Researcher: The target is a DUF6894 domain-containing protein from Bradyrhizobium, and the site spans its N-terminus, several strands and loops, and one face of a helix.

Target sequence: MNRYFFDIQSGRDFFADEEGLPLPNLKAAEVKAMQTLTGIAKESVFQSKRPDLAVEVRSSTEQLFCVSIVHRNSSTTH

Starting antibody Fv: VH: QVQLVQSGAEVKKPGSSVKVSCKASGYTFGNKSISWVRQAPGQGLEYLGIIYIRLRTTNYNEKFKGRVTITADKSTSTAYMELSSLRSEDTAVYYCARGRYSSSSDSYGFDVWGQGTMVTVSS VL: DVVMTQSPLSLPVTLGQPASISCRSSQSLVDDDGNTYLYWFQQRPGQSPRRLIYEASNRASGVPDRFSGSGSGTDFTLKISRVEAEDVGVYYCMQYLVEVGTFGQGTKLEIK

Modelled complex:
């Protein structure tokens, strides 16, 4: 059992999670990060927006991992 | 000023539902969780559940599983607690509180509580 | 479930004398990073609860320095060095390591 912190980057906006969420282990934190990321992405599409999104996950002592959605305009598709 | 303002007192019959509102002001609503706690007359505090608004996560006290629902409306900065299948034992004052408890700032979790909402369940 | 047990449940105290309230949890309140999730609240008559102590020993902003918290693991103590008339009320410990949080039964502090 630990407390995991979920910082959110949405385009230029950044929100630091100062509260955290208690979860049993790192795998639960990975699942929560993906759920958060996809929820924000869905909400953005309903608003006709497609920002680059990232959820950065920390413990109280260290950075753990990051999950992200990046919009790419392929220069190879002409 | 940071405030949590709750809806007014309610009188309910057994078997019905109640929905209590908690309107936040003075801070960014989505940045903090909202917890719900109740207190029966002359009794201690009992935790009902919590919503992490930004993380879209709710957790409930197992005692109330299936009867309590906590939601939030970001557009009105309002959290809601709904308790269904009311019993006389659910007569209590219901509080909302702002959660934050690992910050180094002066504004720590459970630092702001609503004024309480009396819910009376009687035949 | 984490069970929180307070002692005493009733605490009559003479003005100006110290008071001590004990809280025990059924399991350790220390997370994997070493943080302790024990809180103390004060509820004055007719009022909403007020946070006194967070993370076992840290005094909340605006709380007088006569209040102090100590303890670790499963055993915790709230002390009031000199009780004042305004300290009348019910004091609760709460664990917040395992969601949802769990309150102790409360300790009613009264002036003799």
């Amino acid at each position: 059992m630990n407390r995991y912190f979920f910082d959110i980057q949405s385009g230029r906006d950044f929100f630091a999670d100062e509260e955290g969420l208690p979860l049993p282990n790192l795998k639960a934190a990975e699942v929560k990060a993906m759920q958060t990321l996809t929820g924000i992405a869905k909400e953005s599409v309903f608003q006709s927006k497609r920002p680059d999104l990232a959820v950065e996950v920390r413990s109280s002592t260290e950075q753990l991992f990051c999950v992200s959605i990046v919009h790419r305009n392929s220069s190879t598709t002409h | 000023q940071v405030q949590l303002v709750q809806s007014g007192a309610e009188v309910k019959k057994p078997g019905s539902s109640v929905k209590v509102s908690c309107k936040a002001s003075g801070y960014t609503f989505g940045n903090k969780s909202i917890s719900w706690v109740r207190q029966a007359p002359g009794q201690g505090l009992e935790y009902l559940g919590i919503i992490y608004i930004r993380l879209r996560t709710t957790n409930y006290n197992e005692k109330f599983k299936g009867r309590v629902t906590i939601t939030a409306d970001k557009s009105t900065s309002t959290a809601y607690m709904e308790l269904s299948s009311l019993r006389s034992e659910d007569t209590a004052v219901y509080y909302c509180a702002r959660g934050r408890y690992s910050s180094s700032s002066d504004s720590y979790g459970f630092d702001v509580w609503g004024q309480g909402t009396m819910v009376t369940v009687s035949s | 479930d984490v069970v929180m047990t307070q002692s005493p449940l009733s605490l009559p105290v003479t003005l100006g004398q110290p008071a001590s309230i004990s809280c025990r949890s059924s399991q350790s309140l220390v997370d994997d990073d070493g943080n302790t999730y024990l809180y103390w609240f004060q509820q004055r008559p007719g009022q909403s609860p007020r946070r006194l102590i967070y993370e076992a020993s840290n005094r909340a902003s605006g709380v007088p320095d006569r209040f102090s918290g100590s303890g670790s693991g499963t055993d915790f103590t709230l002390k009031i060095s000199r009780v004042e008339a305004e300290d009348v009320g019910v004091y609760y410990c709460m664990q917040y390591l395992v969601e949802v949080g769990t309150f102790g039964q409360g300790t009613k502090l009264e002036i003799k």

How does the antibody sit on that site?

Modeller: All structures and outcomes here are computed predictions, untested by experiment. HC and LC mark the antibody's heavy and light chains, each numbered sequentially. CDR-H1 meets target E19, while CDR-H2 covers target F6, F15 and L21 and reaches the helix. The LC loops gather around the target's N-terminus.

Researcher: What's the binding outcome of HC S33R/LC D32Q?

Modeller: A large predicted reduction. HC S33 in CDR-H1 hydrogen-bonds to target E19 through backbone and side chain, and LC D32 in CDR-L1 holds the backbone of target M1. Longer side chains may not fit these close polar contacts, but the variant cannot be placed reliably, and neither mutation can be blamed alone. The starting design remains the incumbent, our best so far.

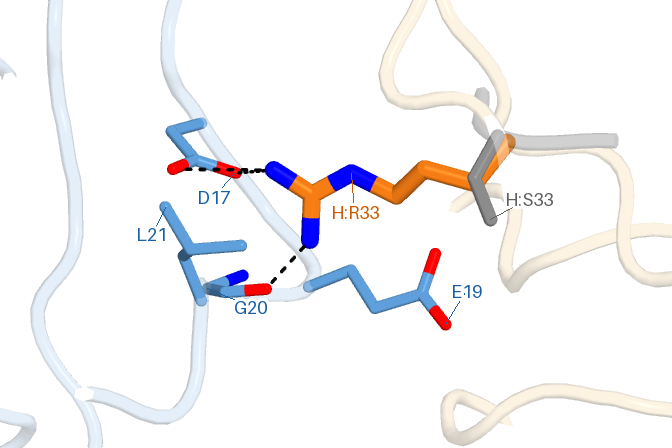
HC S33R beside target D17, E19, G20 and L21, with the old side chain gray, the new one orange and target residues blue. Here and below, any dashes link polar atoms that lie close in one sampled model; the description keeps to bonds found in a majority of the models.

Researcher: Does HC S33Y/R56M disrupt association with the target?

Modeller: Yes, modelled association is severely disrupted, and the incumbent stays. HC R56 in CDR-H2 lies against target G39 and I40 and forms a salt bridge with E43 on the same helix. Methionine cannot supply that charge, and tyrosine may crowd the space HC S33 occupies. With no dependable structure for the variant, both explanations are inferences.

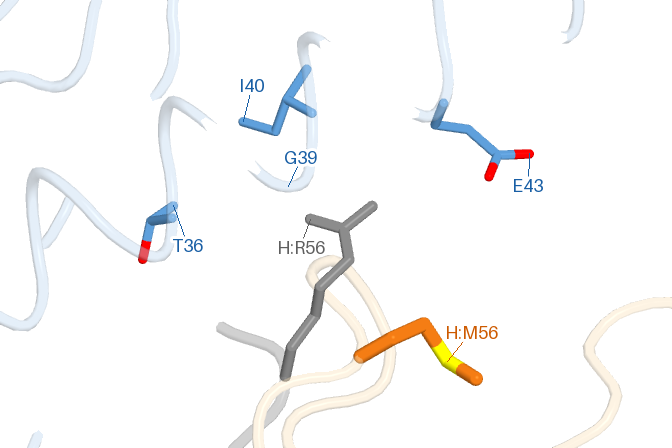
HC R56M with target T36, G39, I40 and E43.

Researcher: Is LC D32S alone likely to gain or lose affinity?

Modeller: It is predicted to lose a great deal, so it is dropped. The aspartate rests against target N2 and hydrogen-bonds to the backbone of target M1 through both its own backbone and its side chain. The serine variant has no trustworthy placement, but the loss suggests that the carboxylate's reach or charge matters at the N-terminus.

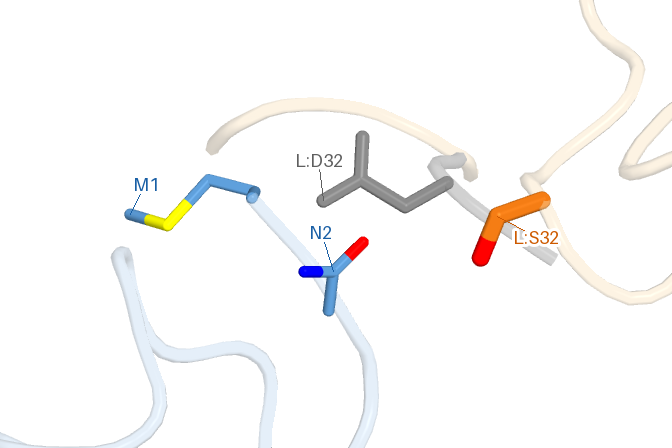
LC D32S with target M1 and N2.

Researcher: Tell me if HC Y101S/LC V98T compromises binding.

Modeller: It doesn't; predicted binding is much stronger, and this becomes the incumbent. In CDR-H3, HC Y101 only grazes target E19, and the serine grazes target E18. In CDR-L3, LC V98 has no persistent partner, whereas threonine just reaches target M1 and P22. LC E99 loses its packing against that proline. These faint contacts don't explain so large a gain or reveal which mutation drives it.

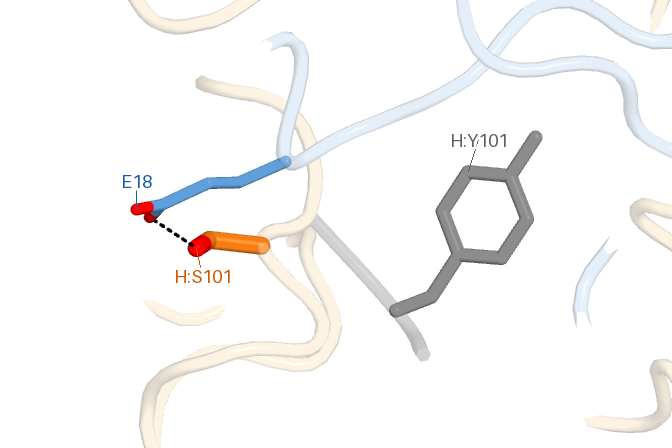
HC Y101S near target E18, with the old binder overlaid on the new pose.

Researcher: Predict the effect of HC K32R on complex formation.

Modeller: Complex formation is predicted to be favoured, and the arginine is carried forward. Both side chains at this CDR-H1 position are positive, and both make only marginal contact with target E19. The gain belongs to this mutation, though the contacts offer no clear reason.

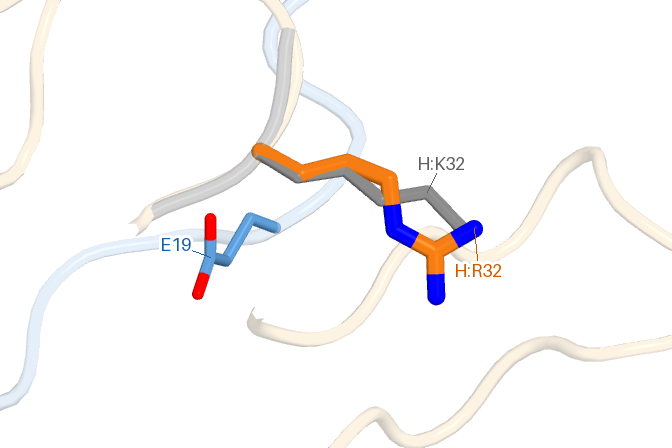
HC K32R with target E19.

Researcher: What's the outcome of HC S101Q/LC Y96A?

Modeller: No meaningful shift in predicted binding, so neither is kept. In the incumbent, HC S101 now hydrogen-bonds to target E18; glutamine preserves that bond and adds packing. LC Y96 only brushes target R3 and E19, and alanine still brushes the former, suggesting that the ring contributes little. Elsewhere, CDR-H2 trades some contacts for others, and LC Y37 gains a hydrogen bond to target R3.

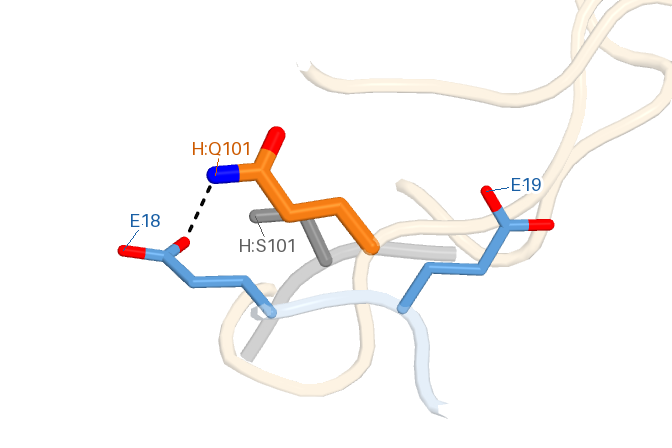
HC S101Q with target E18 and E19.

Researcher: Does HC T57D/LC Y37N disrupt association?

Modeller: No, computed association is about the same, and the incumbent stands. HC T57 touches target L21 and hydrogen-bonds to target K32. Aspartate gives up the leucine contact but forms a salt bridge with the lysine. Meanwhile, shortening LC Y37 to asparagine removes its packing against target R3. A gain may offset a loss, or both mutations may be neutral.

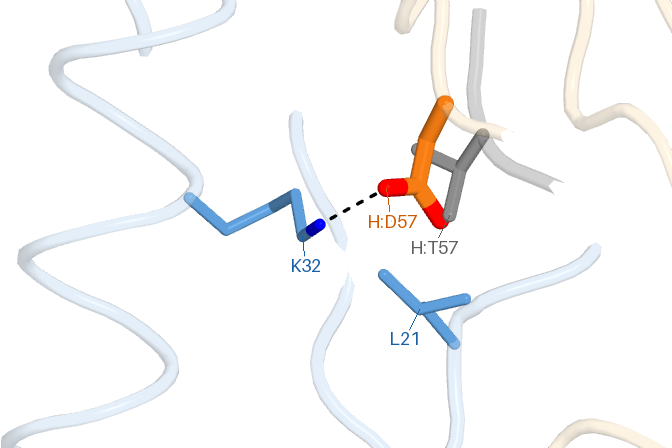
HC T57D with target L21 and K32.

Researcher: Assess whether LC T98E is likely to gain or lose affinity.

Modeller: It is expected to lose affinity, so threonine stays. In this incumbent, LC T98 sits against target M1. Glutamate leaves that contact and only skims target P22, while HC R54 loses contact with target I8. A carboxylate probably suits the nonpolar methionine and proline poorly, since they offer nothing to replace its surrounding water.

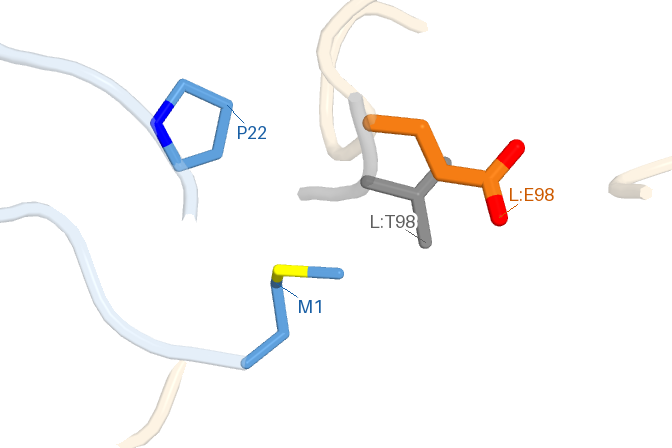
LC T98E with target M1 and P22.

Researcher: Tell me if HC S102G/LC D33N compromises binding.

Modeller: Yes, predicted binding is compromised, and the pair is dropped. HC S102 makes a backbone-to-backbone hydrogen bond with target E18. Glycine loses it, perhaps by loosening CDR-H3, and the neighbouring bond from HC S101 goes too. LC D33 hydrogen-bonds to target N2 and to the side chain and backbone of target S60; of these bonds, asparagine keeps only the one to the S60 side chain. Either mutation could be responsible.

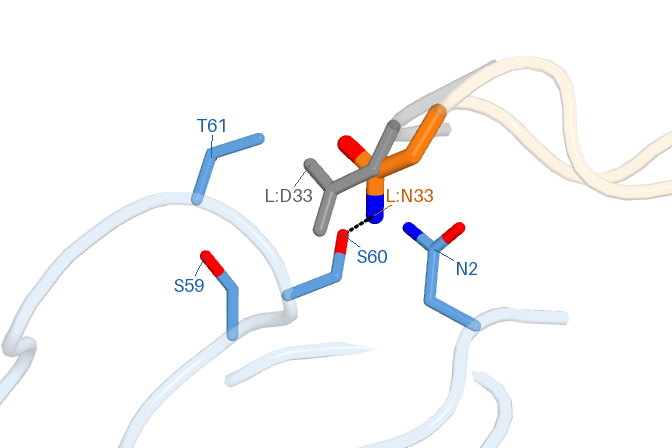
LC D33N with target N2, S59, S60 and T61.

Researcher: Predict how HC N31K/S102K affects complex formation.

Modeller: It is predicted to be favoured, and both lysines join the incumbent. HC position 31 stays at the fringe of target E19, HC K102 retains the backbone bond to target E18, and HC Y52 gains packing against target P22. Neither lysine forms a salt bridge, but extra positive charge may complement the acidic stretch from target D17 to E19 at a distance.

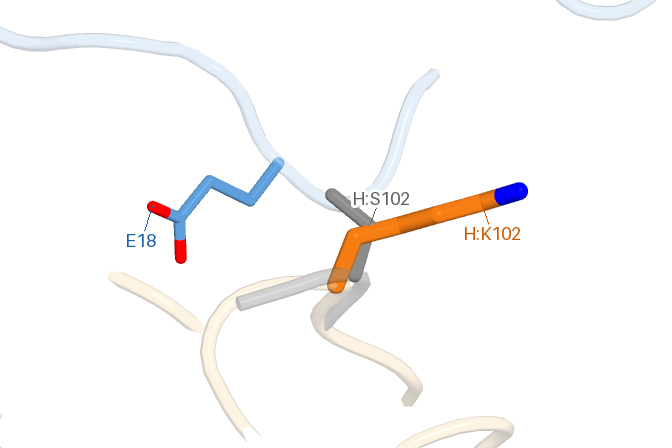
HC S102K with target E18.

Researcher: What does HC R100W/K102S do to binding?

Modeller: The prediction is a reduction, so the incumbent holds. HC R100 in CDR-H3 lies against target R3 and E19. Tryptophan removes the like-charge pairing with target R3, along with that packing, but keeps the packing and backbone bond to target E19. Serine at HC 102 retains its backbone bond to target E18 and adds a side-chain bond. Both mutations remove positive charge near the acidic loop, which may outweigh any benefit.

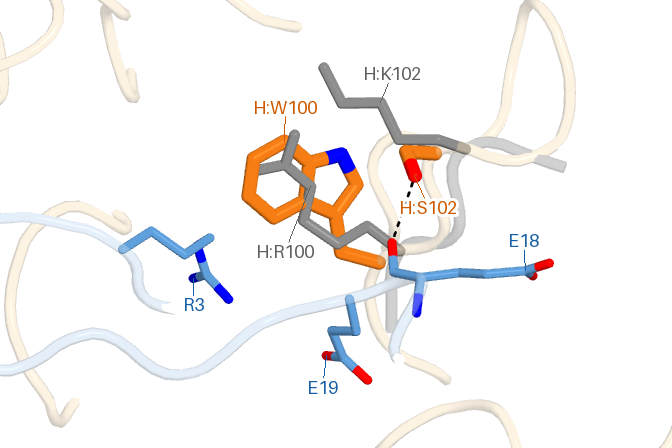
HC R100W/K102S with target R3, E18 and E19.

Researcher: Does HC Y52N disrupt association?

Modeller: Yes, association is disrupted in the prediction, and tyrosine stays. This CDR-H2 ring spreads across target E19, L21 and P22, whereas asparagine hardly reaches the leucine. Nearby, HC T57 loses its contacts with target L21 and K32, although LC E99 picks up the former. The position appears to need a broad packing surface that a small amide cannot provide.

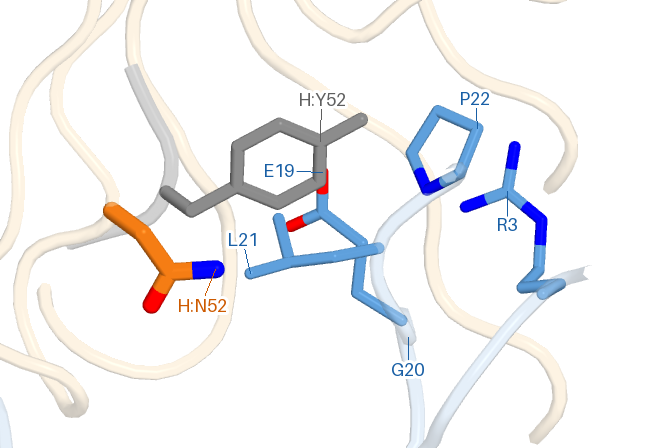
HC Y52N with target R3, E19, G20, L21 and P22.

Researcher: Is HC R54L likely to gain or lose affinity?

Modeller: Likely neither; predicted affinity holds, and the incumbent is unchanged. Arginine leans on target F15, while leucine instead meets target I8 and D17. LC T98 also gains packing against target M1. One set of packing contacts seems to substitute for another, suggesting that charge is dispensable at this CDR-H2 position.

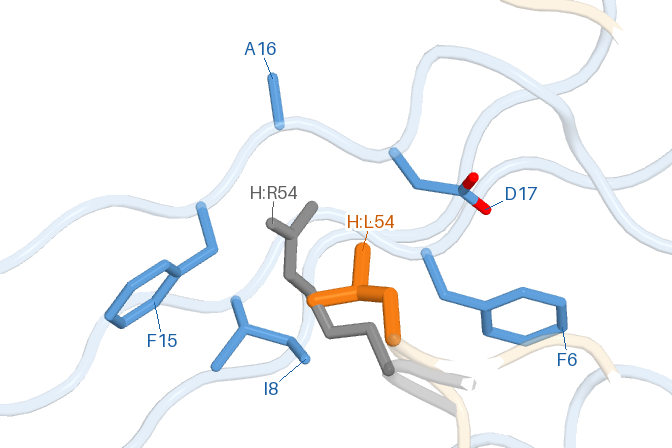
HC R54L with target F6, I8, F15, A16 and D17.

Researcher: Tell me if HC R32K/LC T98V compromises binding.

Modeller: Yes, modelled binding is compromised, so neither reversal is kept. HC position 32 stays at the edge of target E19. Valine actually packs against target M1, which threonine only skirts in this incumbent, so the contacts don't explain the loss. It does agree with the earlier step that isolates a preference for arginine at HC 32.

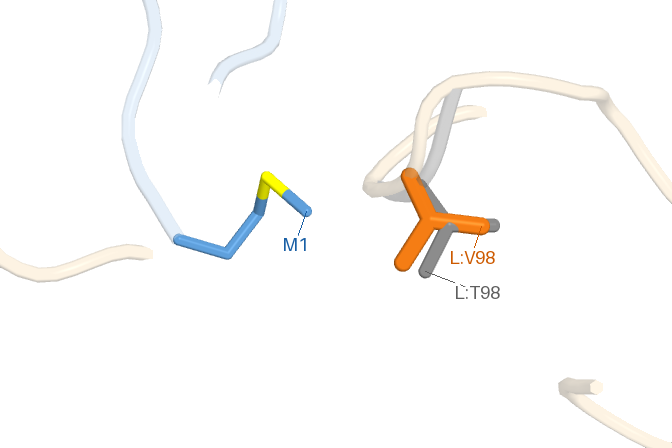
LC T98V with target M1.

Researcher: Predict the outcome of HC R100W/LC D33H on complex formation.

Modeller: It is predicted to be disfavoured, and the incumbent stays. Tryptophan here keeps contact with target R3 and E19. Histidine hydrogen-bonds to target T61 but loses the aspartate's bonds to target N2 and S60, and the backbone bond from LC D32 shifts from target M1 to N2. A new salt bridge between HC K31 and target E18 doesn't compensate. The disturbed CDR-L1 network is a plausible cause, though HC R100W may contribute.

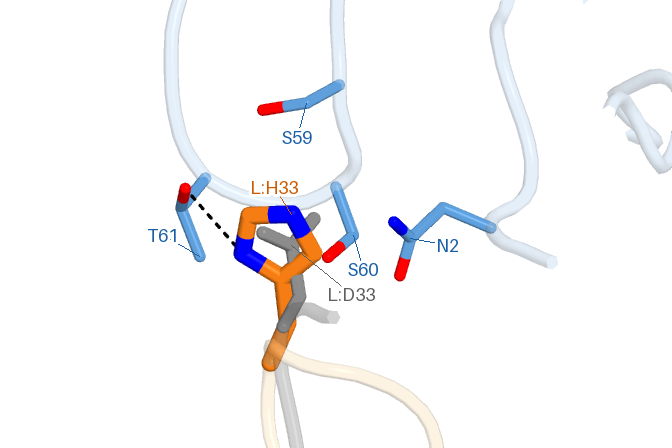
LC D33H with target N2, S59, S60 and T61.

Researcher: What's the binding outcome of LC Y96Q/T98W?

Modeller: A predicted improvement, and both are carried forward. Where threonine only brushes target M1 and P22, tryptophan lies across both and extends to target L23 and P24. Glutamine gives up the slight contacts of LC Y96. Other contacts rearrange: HC L55 gains a backbone bond to target T36, while HC R100 loses its own to target E19. Covering a nonpolar patch with the large ring plausibly helps, but this step doesn't separate the mutations.

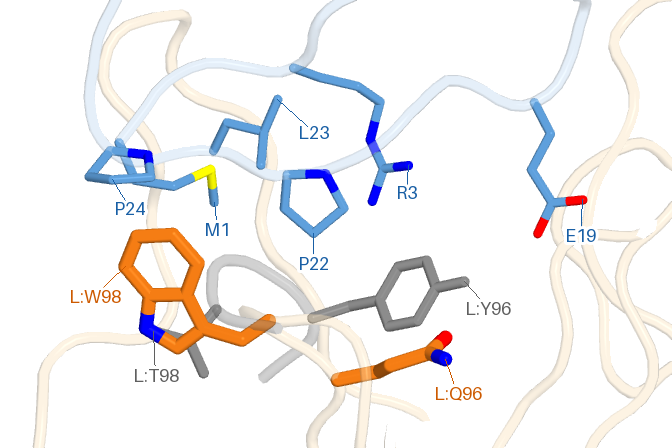
LC Y96Q/T98W with target M1, R3, E19, P22, L23 and P24.

Researcher: Does HC Y52I/LC Y37F disrupt association?

Modeller: Yes, predicted association is severely disrupted, and both are dropped. HC Y52 covers target E19 and L21, while isoleucine scarcely meets the latter. As with asparagine, losing the ring seems costly. Phenylalanine at LC 37 still rests on target R3 but, lacking the hydroxyl, cannot hydrogen-bond to it, and it loses contact with target M1. LC D32 also loses its backbone bond to that methionine, and HC R54 moves from target F15 to D17. Both mutations may share the blame.

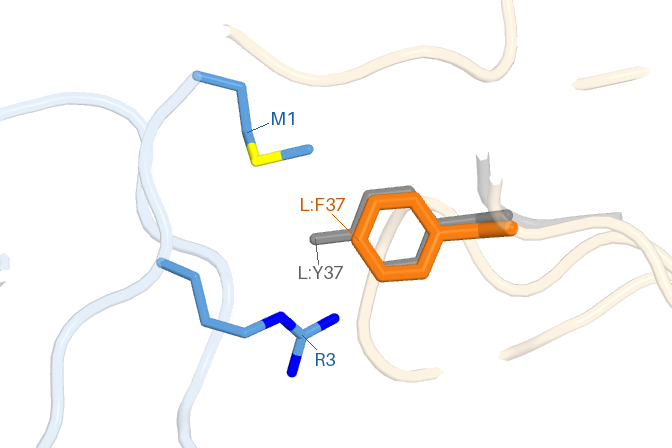
LC Y37F with target M1 and R3.

Researcher: Which design is best overall?

Modeller: The incumbent, carrying HC N31K/K32R/Y101S/S102K and LC Y96Q/V98W relative to the start. It is predicted to bind far better than the starting design, with a confidently modelled interface.

Its sequence: VH: QVQLVQSGAEVKKPGSSVKVSCKASGYTFGKRSISWVRQAPGQGLEYLGIIYIRLRTTNYNEKFKGRVTITADKSTSTAYMELSSLRSEDTAVYYCARGRSKSSSDSYGFDVWGQGTMVTVSS VL: DVVMTQSPLSLPVTLGQPASISCRSSQSLVDDDGNTYLYWFQQRPGQSPRRLIYEASNRASGVPDRFSGSGSGTDFTLKISRVEAEDVGVYYCMQQLWEVGTFGQGTKLEIK

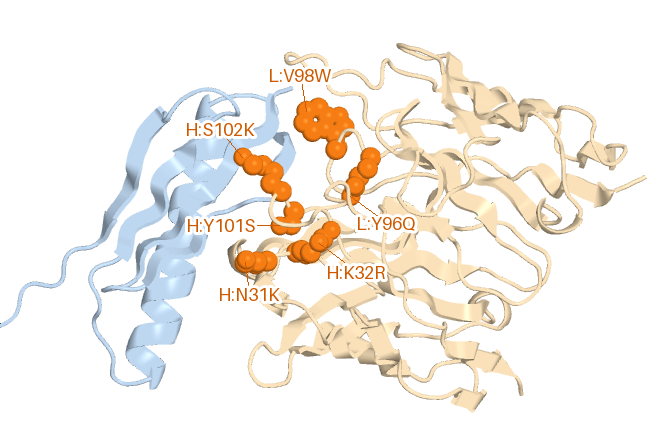
The whole final complex, with the target pale blue, the binder pale orange and side chains that differ from the start as orange spheres.

Researcher: What does this target want from a binder?

Modeller: Around target E18 and E19, the predictions favour hydrogen-bonding residues, here serines at HC 33, 101 and 103, plus the backbone of HC 102. They also favour positive charge nearby: arginine at HC 32 and, judging only from paired mutations, HC K31, R100 and K102.

For packing, they favour tyrosine at HC 52 over target E19 and L21, and tryptophan at LC 98, alongside LC Q96, over target M1 and P22 to P24. HC L55 covers target F6 and L21, and HC R56 pairs with target E43. At the target's N-terminus and S60 loop, they favour aspartates at LC 32 and, less certainly, LC 33. HC 54 and LC 96 appear more tolerant.

The predictions argue most directly against serine at LC 32, losing the ring at HC 52, and negative charge at LC 98. Paired mutations also caution against bulk at HC 33, glycine at HC 102, and stripping positive charge from CDR-H3.